# Binding a YdhG-like protein from Mucilaginibacter

Target, a YdhG-like domain-containing protein: MTIADHLNQQETARIPLMSELHRVILKNDTTVIATVGSMMGKQMILYTDRGSFKYGLAGSKDHITLHVLPIYGNALLHARYVELLPNAKLQKGCINFKNEAQMPLEIAAQLIADCAGIDMIAIRQNYLDKKKK

Starting design, a 93-residue minibinder: GSKLKLLKSADINLDDLNDKNLKKLLKKFPKYKDKIKKAVKKAKKEVKKEAKKGYNFAMVIDPLGDKMLIEVWAQYDEDDKKYYAQVYIYKEN

The two are predicted to dock like this:
Amino acid sequence: MTIADHLNQQETARIPLMSELHRVILKNDTTVIATVGSMMGKQMILYTDRGSFKYGLAGSKDHITLHVLPIYGNALLHARYVELLPNAKLQKGCINFKNEAQMPLEIAAQLIADCAGIDMIAIRQNYLDKKKK
Amino acid sequence: GSKLKLLKSADINLDDLNDKNLKKLLKKFPKYKDKIKKAVKKAKKEVKKEAKKGYNFAMVIDPLGDKMLIEVWAQYDEDDKKYYAQVYIYKEN
Repeated sequence: MTIADHLNQQETARIPLMSELHRVILKNDTTVIATVGSMMGKQMILYTDRGSFKYGLAGSKDHITLHVLPIYGNALLHARYVELLPNAKLQKGCINFKNEAQMPLEIAAQLIADCAGIDMIAIRQNYLDKKKK
Repeated sequence: GSKLKLLKSADINLDDLNDKNLKKLLKKFPKYKDKIKKAVKKAKKEVKKEAKKGYNFAMVIDPLGDKMLIEVWAQYDEDDKKYYAQVYIYKEN
């Protein structure tokens, strides 16, 4: 399944926003590649760096979910986007929203740009290095 | 440079005792079978605890030994009303 095929299967009203978010992610983080795949029981667009998950974009019944692994466990970054996205529902590592008013594309671009320099494989390597001591 | 490499990922239905992808994962890593099962069970427990707080996601990360680690993400899918997990197994070269 291609990215375009996946996007065209989404609820019609969401296709423009999800398509623009896909472009924003790839434009603002050049370290990831995008594929359609299954994660946690849901087909979505997966954005991976060297095979490791970094972002995900999924449609649900009542909202769109943007998975942003770099904000999980990053208190400063998480707090910044709680303030910048007051009309979205921020969880620990993902953001739920219904429309562009709740997820403005300019803020999404800023979010991905802030995350682009965060190396999730390096974080896991550091965890493993600490456990060897 | 990071030496860590993703060896395998698996998408698991936590509400299916006979989940095909979990069975395949355990067959691929028989030495770590008990540790993998424990991490998956812990992630299921944690996501149910997070659901009581209004969150639908939890993450567990544990060493497997032999320069390997397991990371399990668990989520409650509101559309299906089921618990799912994604398992990642990494190894340092």

The binder lays a four-stranded sheet across the target's Ser38–Lys42 segment, a patch formed by Phe53, Leu69 and Tyr72, and the C-terminal helix carrying Arg124, Gln125 and Tyr127. Nearby, a binder loop meets target Gln91 and Lys92.

All structures and effects here come from computational prediction, not experiment. Each round mutates the baseline, the best design so far. Mutated residues belong to the binder, and the partners they contact belong to the target.

## The methionine segment and the glutamine loop

Round 1 is D11V+E71D. Asp11 hydrogen-bonds to Ser38 and the backbone of Met40 and Gly41, while Glu71 forms a salt bridge with Arg124. Predicted affinity is lower. Asp71 keeps the bridge, but Val11 only touches Met40, so the lost hydrogen bonds are the likelier cause.

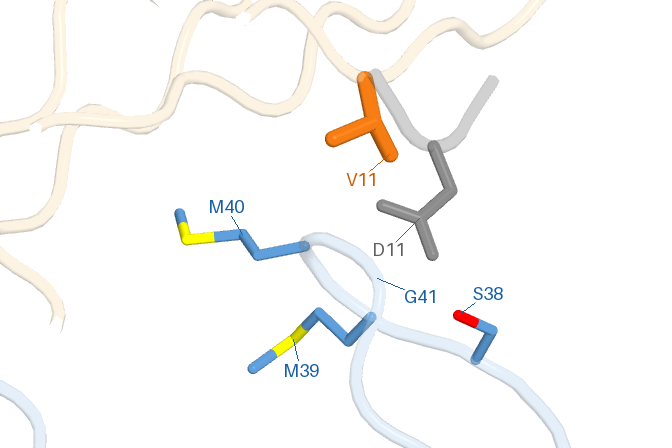
D11V beside target Ser38, Met39, Met40 and Gly41, with the old side chain gray, the new one orange and target residues blue. Each close-up shows one of several predicted models, with close polar atoms joined by dashes; the discussion ignores those that don't recur across predictions.

Round 2 brings Y55N+Q86T. Tyr55 lies against Gln91 and Lys92; Gln86 touches Met39 and hydrogen-bonds to the Met40 backbone. Predicted affinity rises, making this the baseline. Thr86 preserves both contacts, Asn55 touches only Gln91, and neighboring binder Asn56 gains hydrogen bonds to Gln91 and Asn96. The loop may sit better, though neither mutation is tested alone.

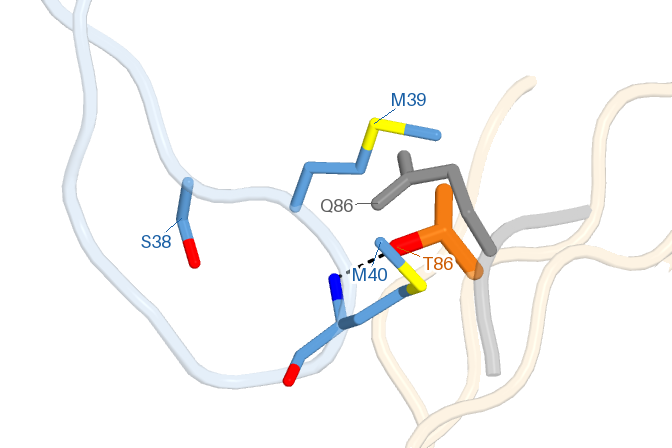
Q86T with target Ser38, Met39 and Met40.

Round 3 combines N56S+K67N+Q75G. Asn56 bonds to Gln91 and Asn96, Lys67 grazes Leu128 and Lys132, and Gln75 touches Met40 and bonds to its backbone. The set is predicted to be harmless, but without a gain the baseline stays. Ser56 still holds Gln91 and Asn67 remains peripheral, while Gly75 nearly leaves Met40, suggesting the glutamine is dispensable.

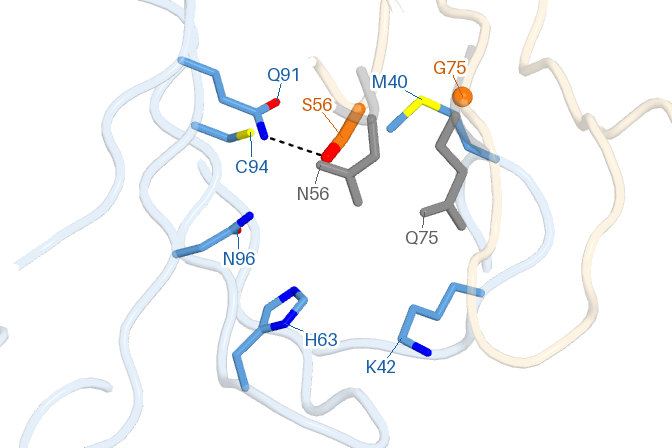
N56S and Q75G among target Met40, Lys42, Gln91 and Asn96.

Round 4 tries N56S+I61M+E71D, at residues that engage Gln91 and Asn96, Tyr127, and Arg124, respectively. Predicted affinity is about the same, and nothing carries forward. Only the Asn96 bond disappears. Asp71 is tolerated here, which further implicates D11V in round 1.

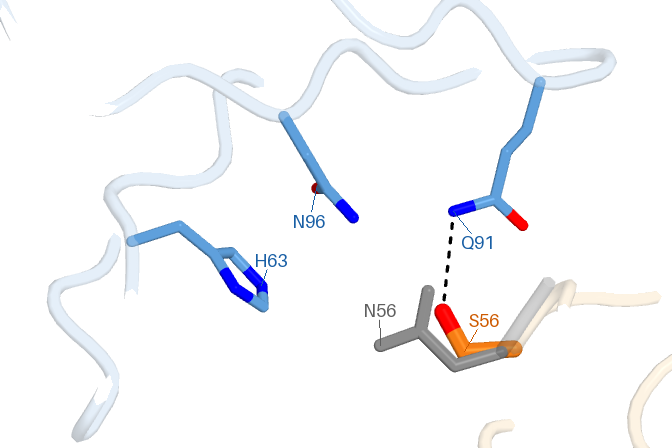
N56S near target His63, Gln91 and Asn96.

In round 5, G54D+D62T changes a glycine with a backbone hydrogen bond to Lys89 and an aspartate that skims Tyr127. The pair is predicted to be neutral and is dropped. Asp54 makes a salt bridge with Lys89, but binder residues 55 and 56 lose contacts with Gln91, perhaps cancelling the benefit.

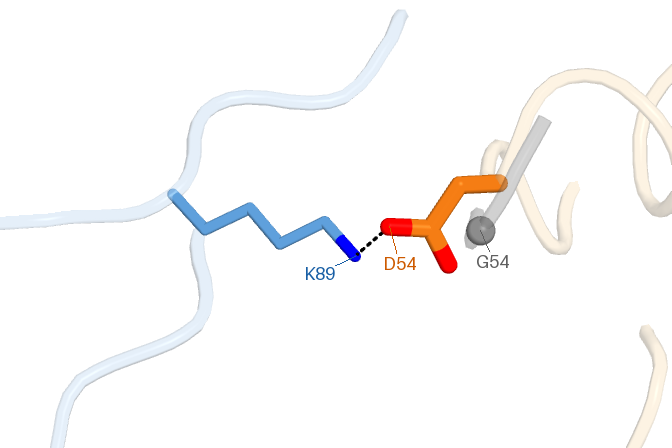
G54D next to target Lys89.

## The hydrophobic patch and the C-terminal helix

Round 6 makes I61M+W73L. Ile61 rests on Tyr127, with a backbone hydrogen bond to it, and Trp73 spans target Met39, Met40, Phe53, Leu69 and Tyr72. The pair is predicted to be helpful and becomes the baseline. Met61 also reaches Arg124, Leu73 retains the methionines and Phe53, and binder Tyr88 regains contact with Phe53. Since I61M brought no gain in round 4, the smaller residue at 73 may be letting the sheet settle, although the mutations could cooperate.

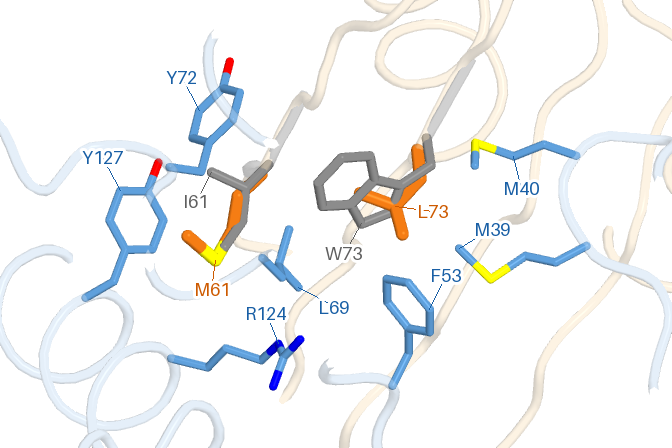
W73L and I61M with target Met39, Met40, Phe53, Arg124 and Tyr127.

Round 7 introduces S2A+L69Q+A74G. Binder Leu69 nestles against Arg124 and Tyr127, whereas Ser2 and Ala74 hardly reach the target. Predicted affinity falls. Gln69 bonds to the Arg124 backbone and touches Leu128 but leaves Tyr127. Losing that nonpolar contact may be costly, and glycine could also loosen its strand.

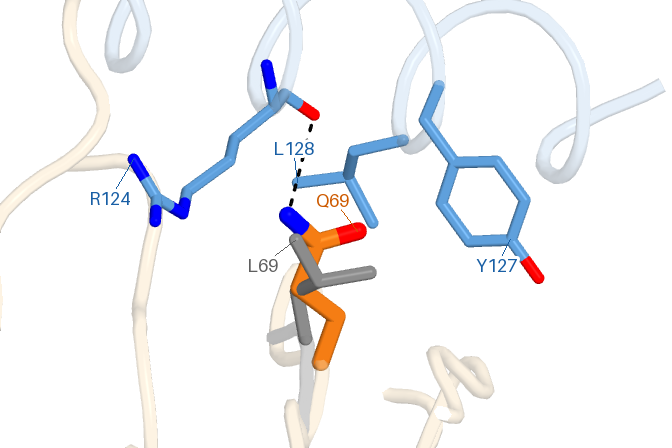
L69Q beside target Arg124, Tyr127 and Leu128.

Round 8 is L4D+Y90F. Leu4 lies along Arg124 and Gln125, with a backbone bond to the latter; Tyr90 hydrogen-bonds to Ser52 and Arg124. The combination is predicted to be harmful. Asp4 gains a salt bridge with Arg124 but loses Gln125, and Phe90, lacking a hydroxyl, loses both hydrogen bonds. Either could be responsible.

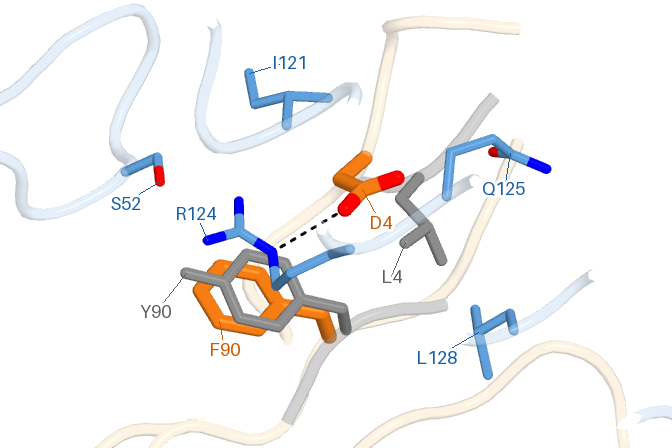
L4D and Y90F around target Ser52, Arg124 and Gln125.

For round 9, P63A+T86S trims Pro63, which touches Lys131, and Thr86, which contacts Met39 and the Met40 backbone. Predicted affinity holds steady, as does the baseline. Ala63 still meets Lys131. Ser86 loses Met39 but keeps the Met40 hydrogen bond, apparently enough at this position.

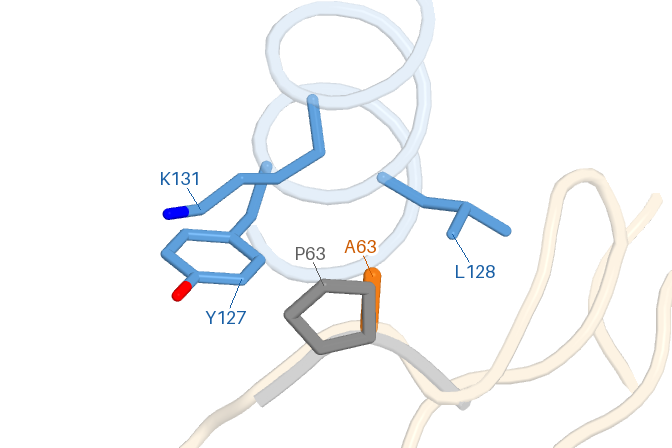
P63A near target Tyr127, Leu128 and Lys131.

Round 10 pairs L4Y+E78K, replacing the leucine against Arg124 and Gln125 and a glutamate that brushes His63. Predicted affinity is much lower. Tyr4 touches Ile121 and Gln125 but leaves Arg124, and binder residues 3 and 4 lose their backbone bonds to Gln125. Lys78 scarcely meets the target, so the bulky ring displacing the binder's N-terminus is a plausible cause.

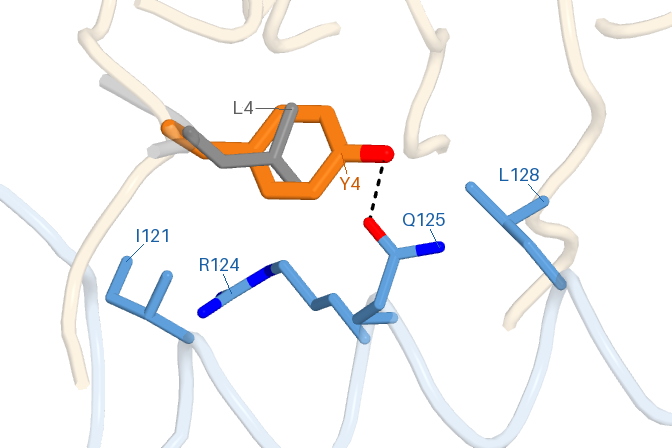
L4Y with target Ile121, Arg124, Gln125 and Leu128.

## The two flanks of the sheet

Round 11 tests D11H+A85M. Asp11 now bonds to Ser38 and touches Met39, while Ala85 only grazes Met40. These mutations are predicted to be harmful. His11 bonds to the Ser38 backbone instead and leaves Met39, Met85 adds no contact, and binder Asn56 loses its bonds to Gln91. Together with round 1, this suggests that a small polar acid suits position 11.

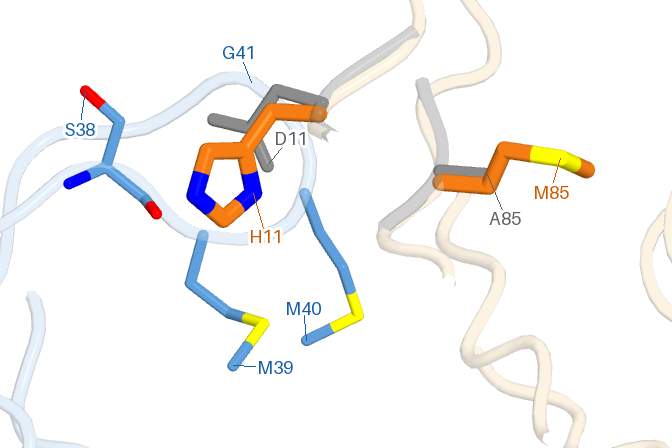
D11H and A85M by target Ser38, Met39, Met40 and Gly41.

In round 12, L69E+E71I alters the leucine against Arg124 and Tyr127 and the glutamate paired with Arg124. Predicted affinity drops. Glu69 takes over the salt bridge but loses Tyr127, Ile71 barely reaches Met120, and binder Leu4 slips off Arg124. Moving the charge apparently cannot make up for the lost packing.

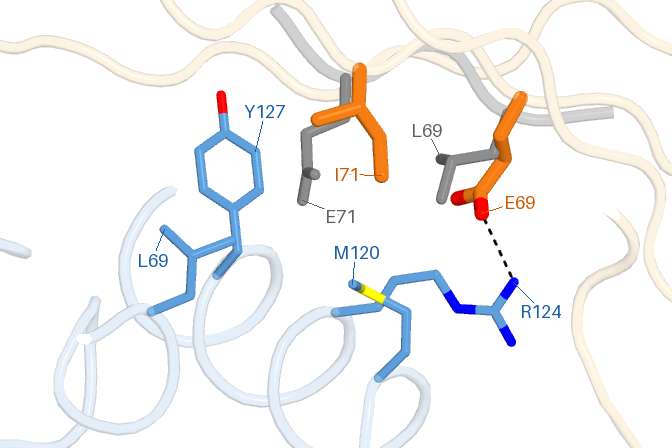
L69E and E71I with target Met120, Arg124 and Tyr127.

Round 13 makes E78W+E92D. Glu78 skims His63; Glu92 bonds to Gln125, touches Leu128 and pairs with Lys132, close to the like-charged Asp129. The pair is predicted to be harmless but is not adopted. Trp78 leans on His63 without evident benefit, while Asp92 loses only Leu128, so the shorter acid seems sufficient.

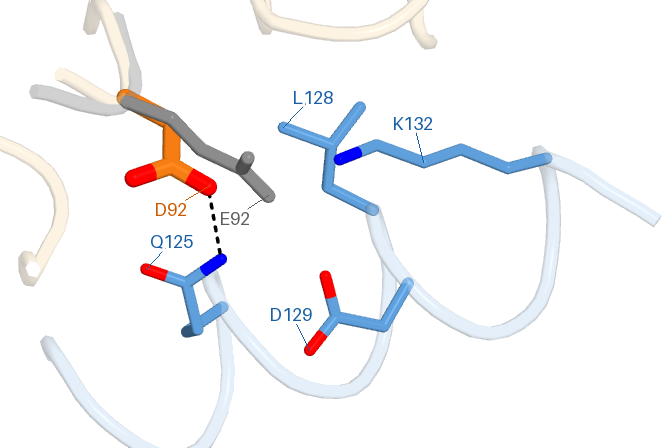
E92D among target Gln125, Leu128, Asp129 and Lys132.

## The sheet's center and its surroundings

Round 14 combines E50Q+F57Y+L69K. Glu50 pairs with Lys92, Phe57 sits among Met40, Tyr72, Gly93 and Cys94, and binder Leu69 covers Arg124 and Tyr127. Predicted affinity falls sharply. Gln50 trades the salt bridge for a hydrogen bond, Tyr57 keeps its packing but loses a backbone bond to Gln91, and Lys69 leaves Tyr127 while bringing positive charge near Arg124. The cause cannot be isolated, but glutamine, glutamate and lysine at 69 all lose Tyr127.

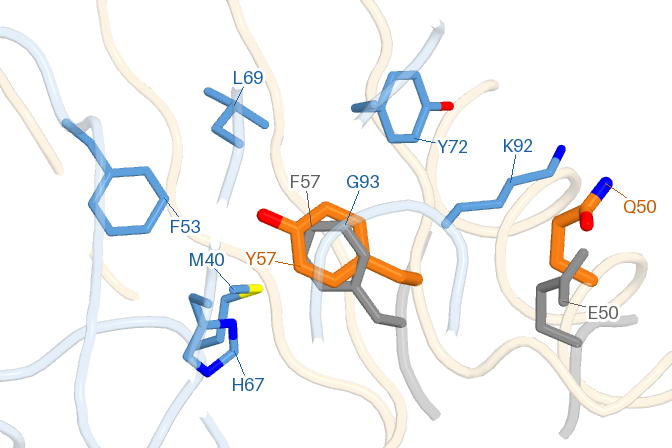
F57Y and E50Q near target Met40, Tyr72, Lys92 and Gly93.

Round 15 is E46K+D62A+Q75G. Glu46 has no consistent partner, Asp62 grazes Tyr127, and Gln75 touches Met40. Predicted affinity is higher, and all three enter the baseline. Lys46 hydrogen-bonds to Tyr72, and binder Phe57 reaches target Leu69, while Ala62 and Gly75 make little contact. Q75G and another mutation at 62 appeared in neutral rounds, so Lys46 is a plausible but unproven source of the gain.

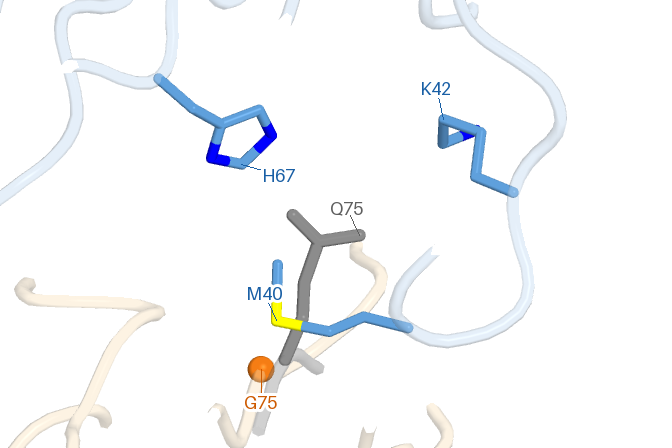
Q75G with target Met40, Lys42 and His67.

Round 16 applies E71A+Y84L to the glutamate bridging Arg124 and the tyrosine against Met40 and Gly41. Predicted affinity changes little, leaving the baseline in place. Leu84 keeps both contacts. Ala71 gives up the salt bridge, which therefore seems optional and points toward L69E as the problem in round 12.

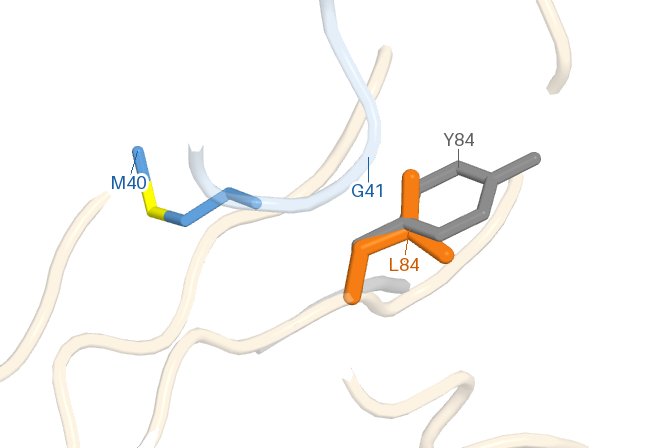
Y84L beside target Met40 and Gly41.

Round 17 tries L73F+A85L+E92Q. Leu73 touches Phe53, Ala85 brushes Met40, and Glu92 engages Gln125, Leu128 and Lys132. The set is predicted to be harmful. Phe73 adds target Met39, Met40 and Leu69, Leu85 finds no stable partner, and Gln92 reduces the Lys132 salt bridge to a hydrogen bond. Crowding at 73 would fit round 6, but the lost charge or the bulkier residue at 85 could also explain the result.

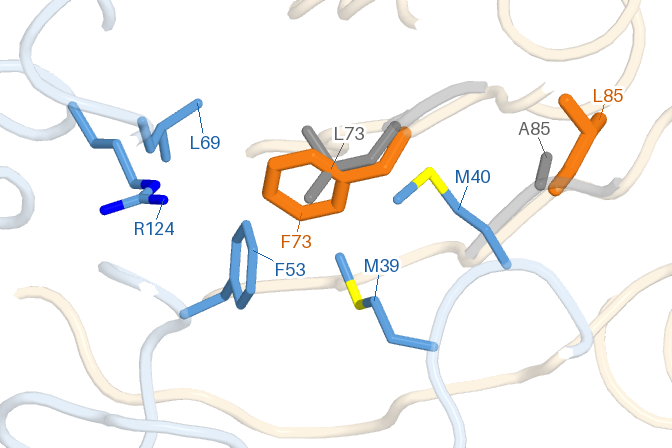
L73F and A85L with target Met39, Met40, Phe53 and Leu69.

## The resulting interface

The best design comes from round 15 and carries E46K+Y55N+I61M+D62A+W73L+Q75G+Q86T. Its modelled interface is confident, and its predicted affinity is far higher than the starting design's.

Final design: GSKLKLLKSADINLDDLNDKNLKKLLKKFPKYKDKIKKAVKKAKKKVKKEAKKGNNFAMVMAPLGDKMLIEVLAGYDEDDKKYYATVYIYKEN

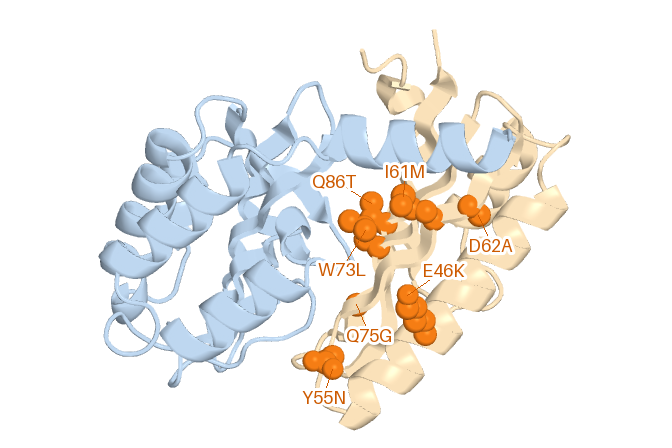
The final complex, with the target pale blue, the binder pale orange and side chains that differ from the start as orange spheres.

Because mutations came in groups, individual preferences remain inferences. Against the target's C-terminal helix, the predictions favor leucine at binder positions 4 and 69, supported by Met61 on Tyr127, the hydrogen bonds of Tyr90 and an acid at 92 facing Lys132. In the center, they favor binder Phe57 against Tyr72 and a compact leucine at 73 against Phe53. The target's methionine segment suits aspartate at binder position 11 and a small hydroxyl side chain at 86, while binder Lys46 and Glu50 supply polar partners for Tyr72 and Lys92.

The predictions argue against polar or charged residues at binder position 69, an acid or large ring at 4, and possibly extra bulk at 73 and 85. Positions 62, 71 and 75 appear forgiving. Overall, they favor preserving close nonpolar packing over adding salt bridges.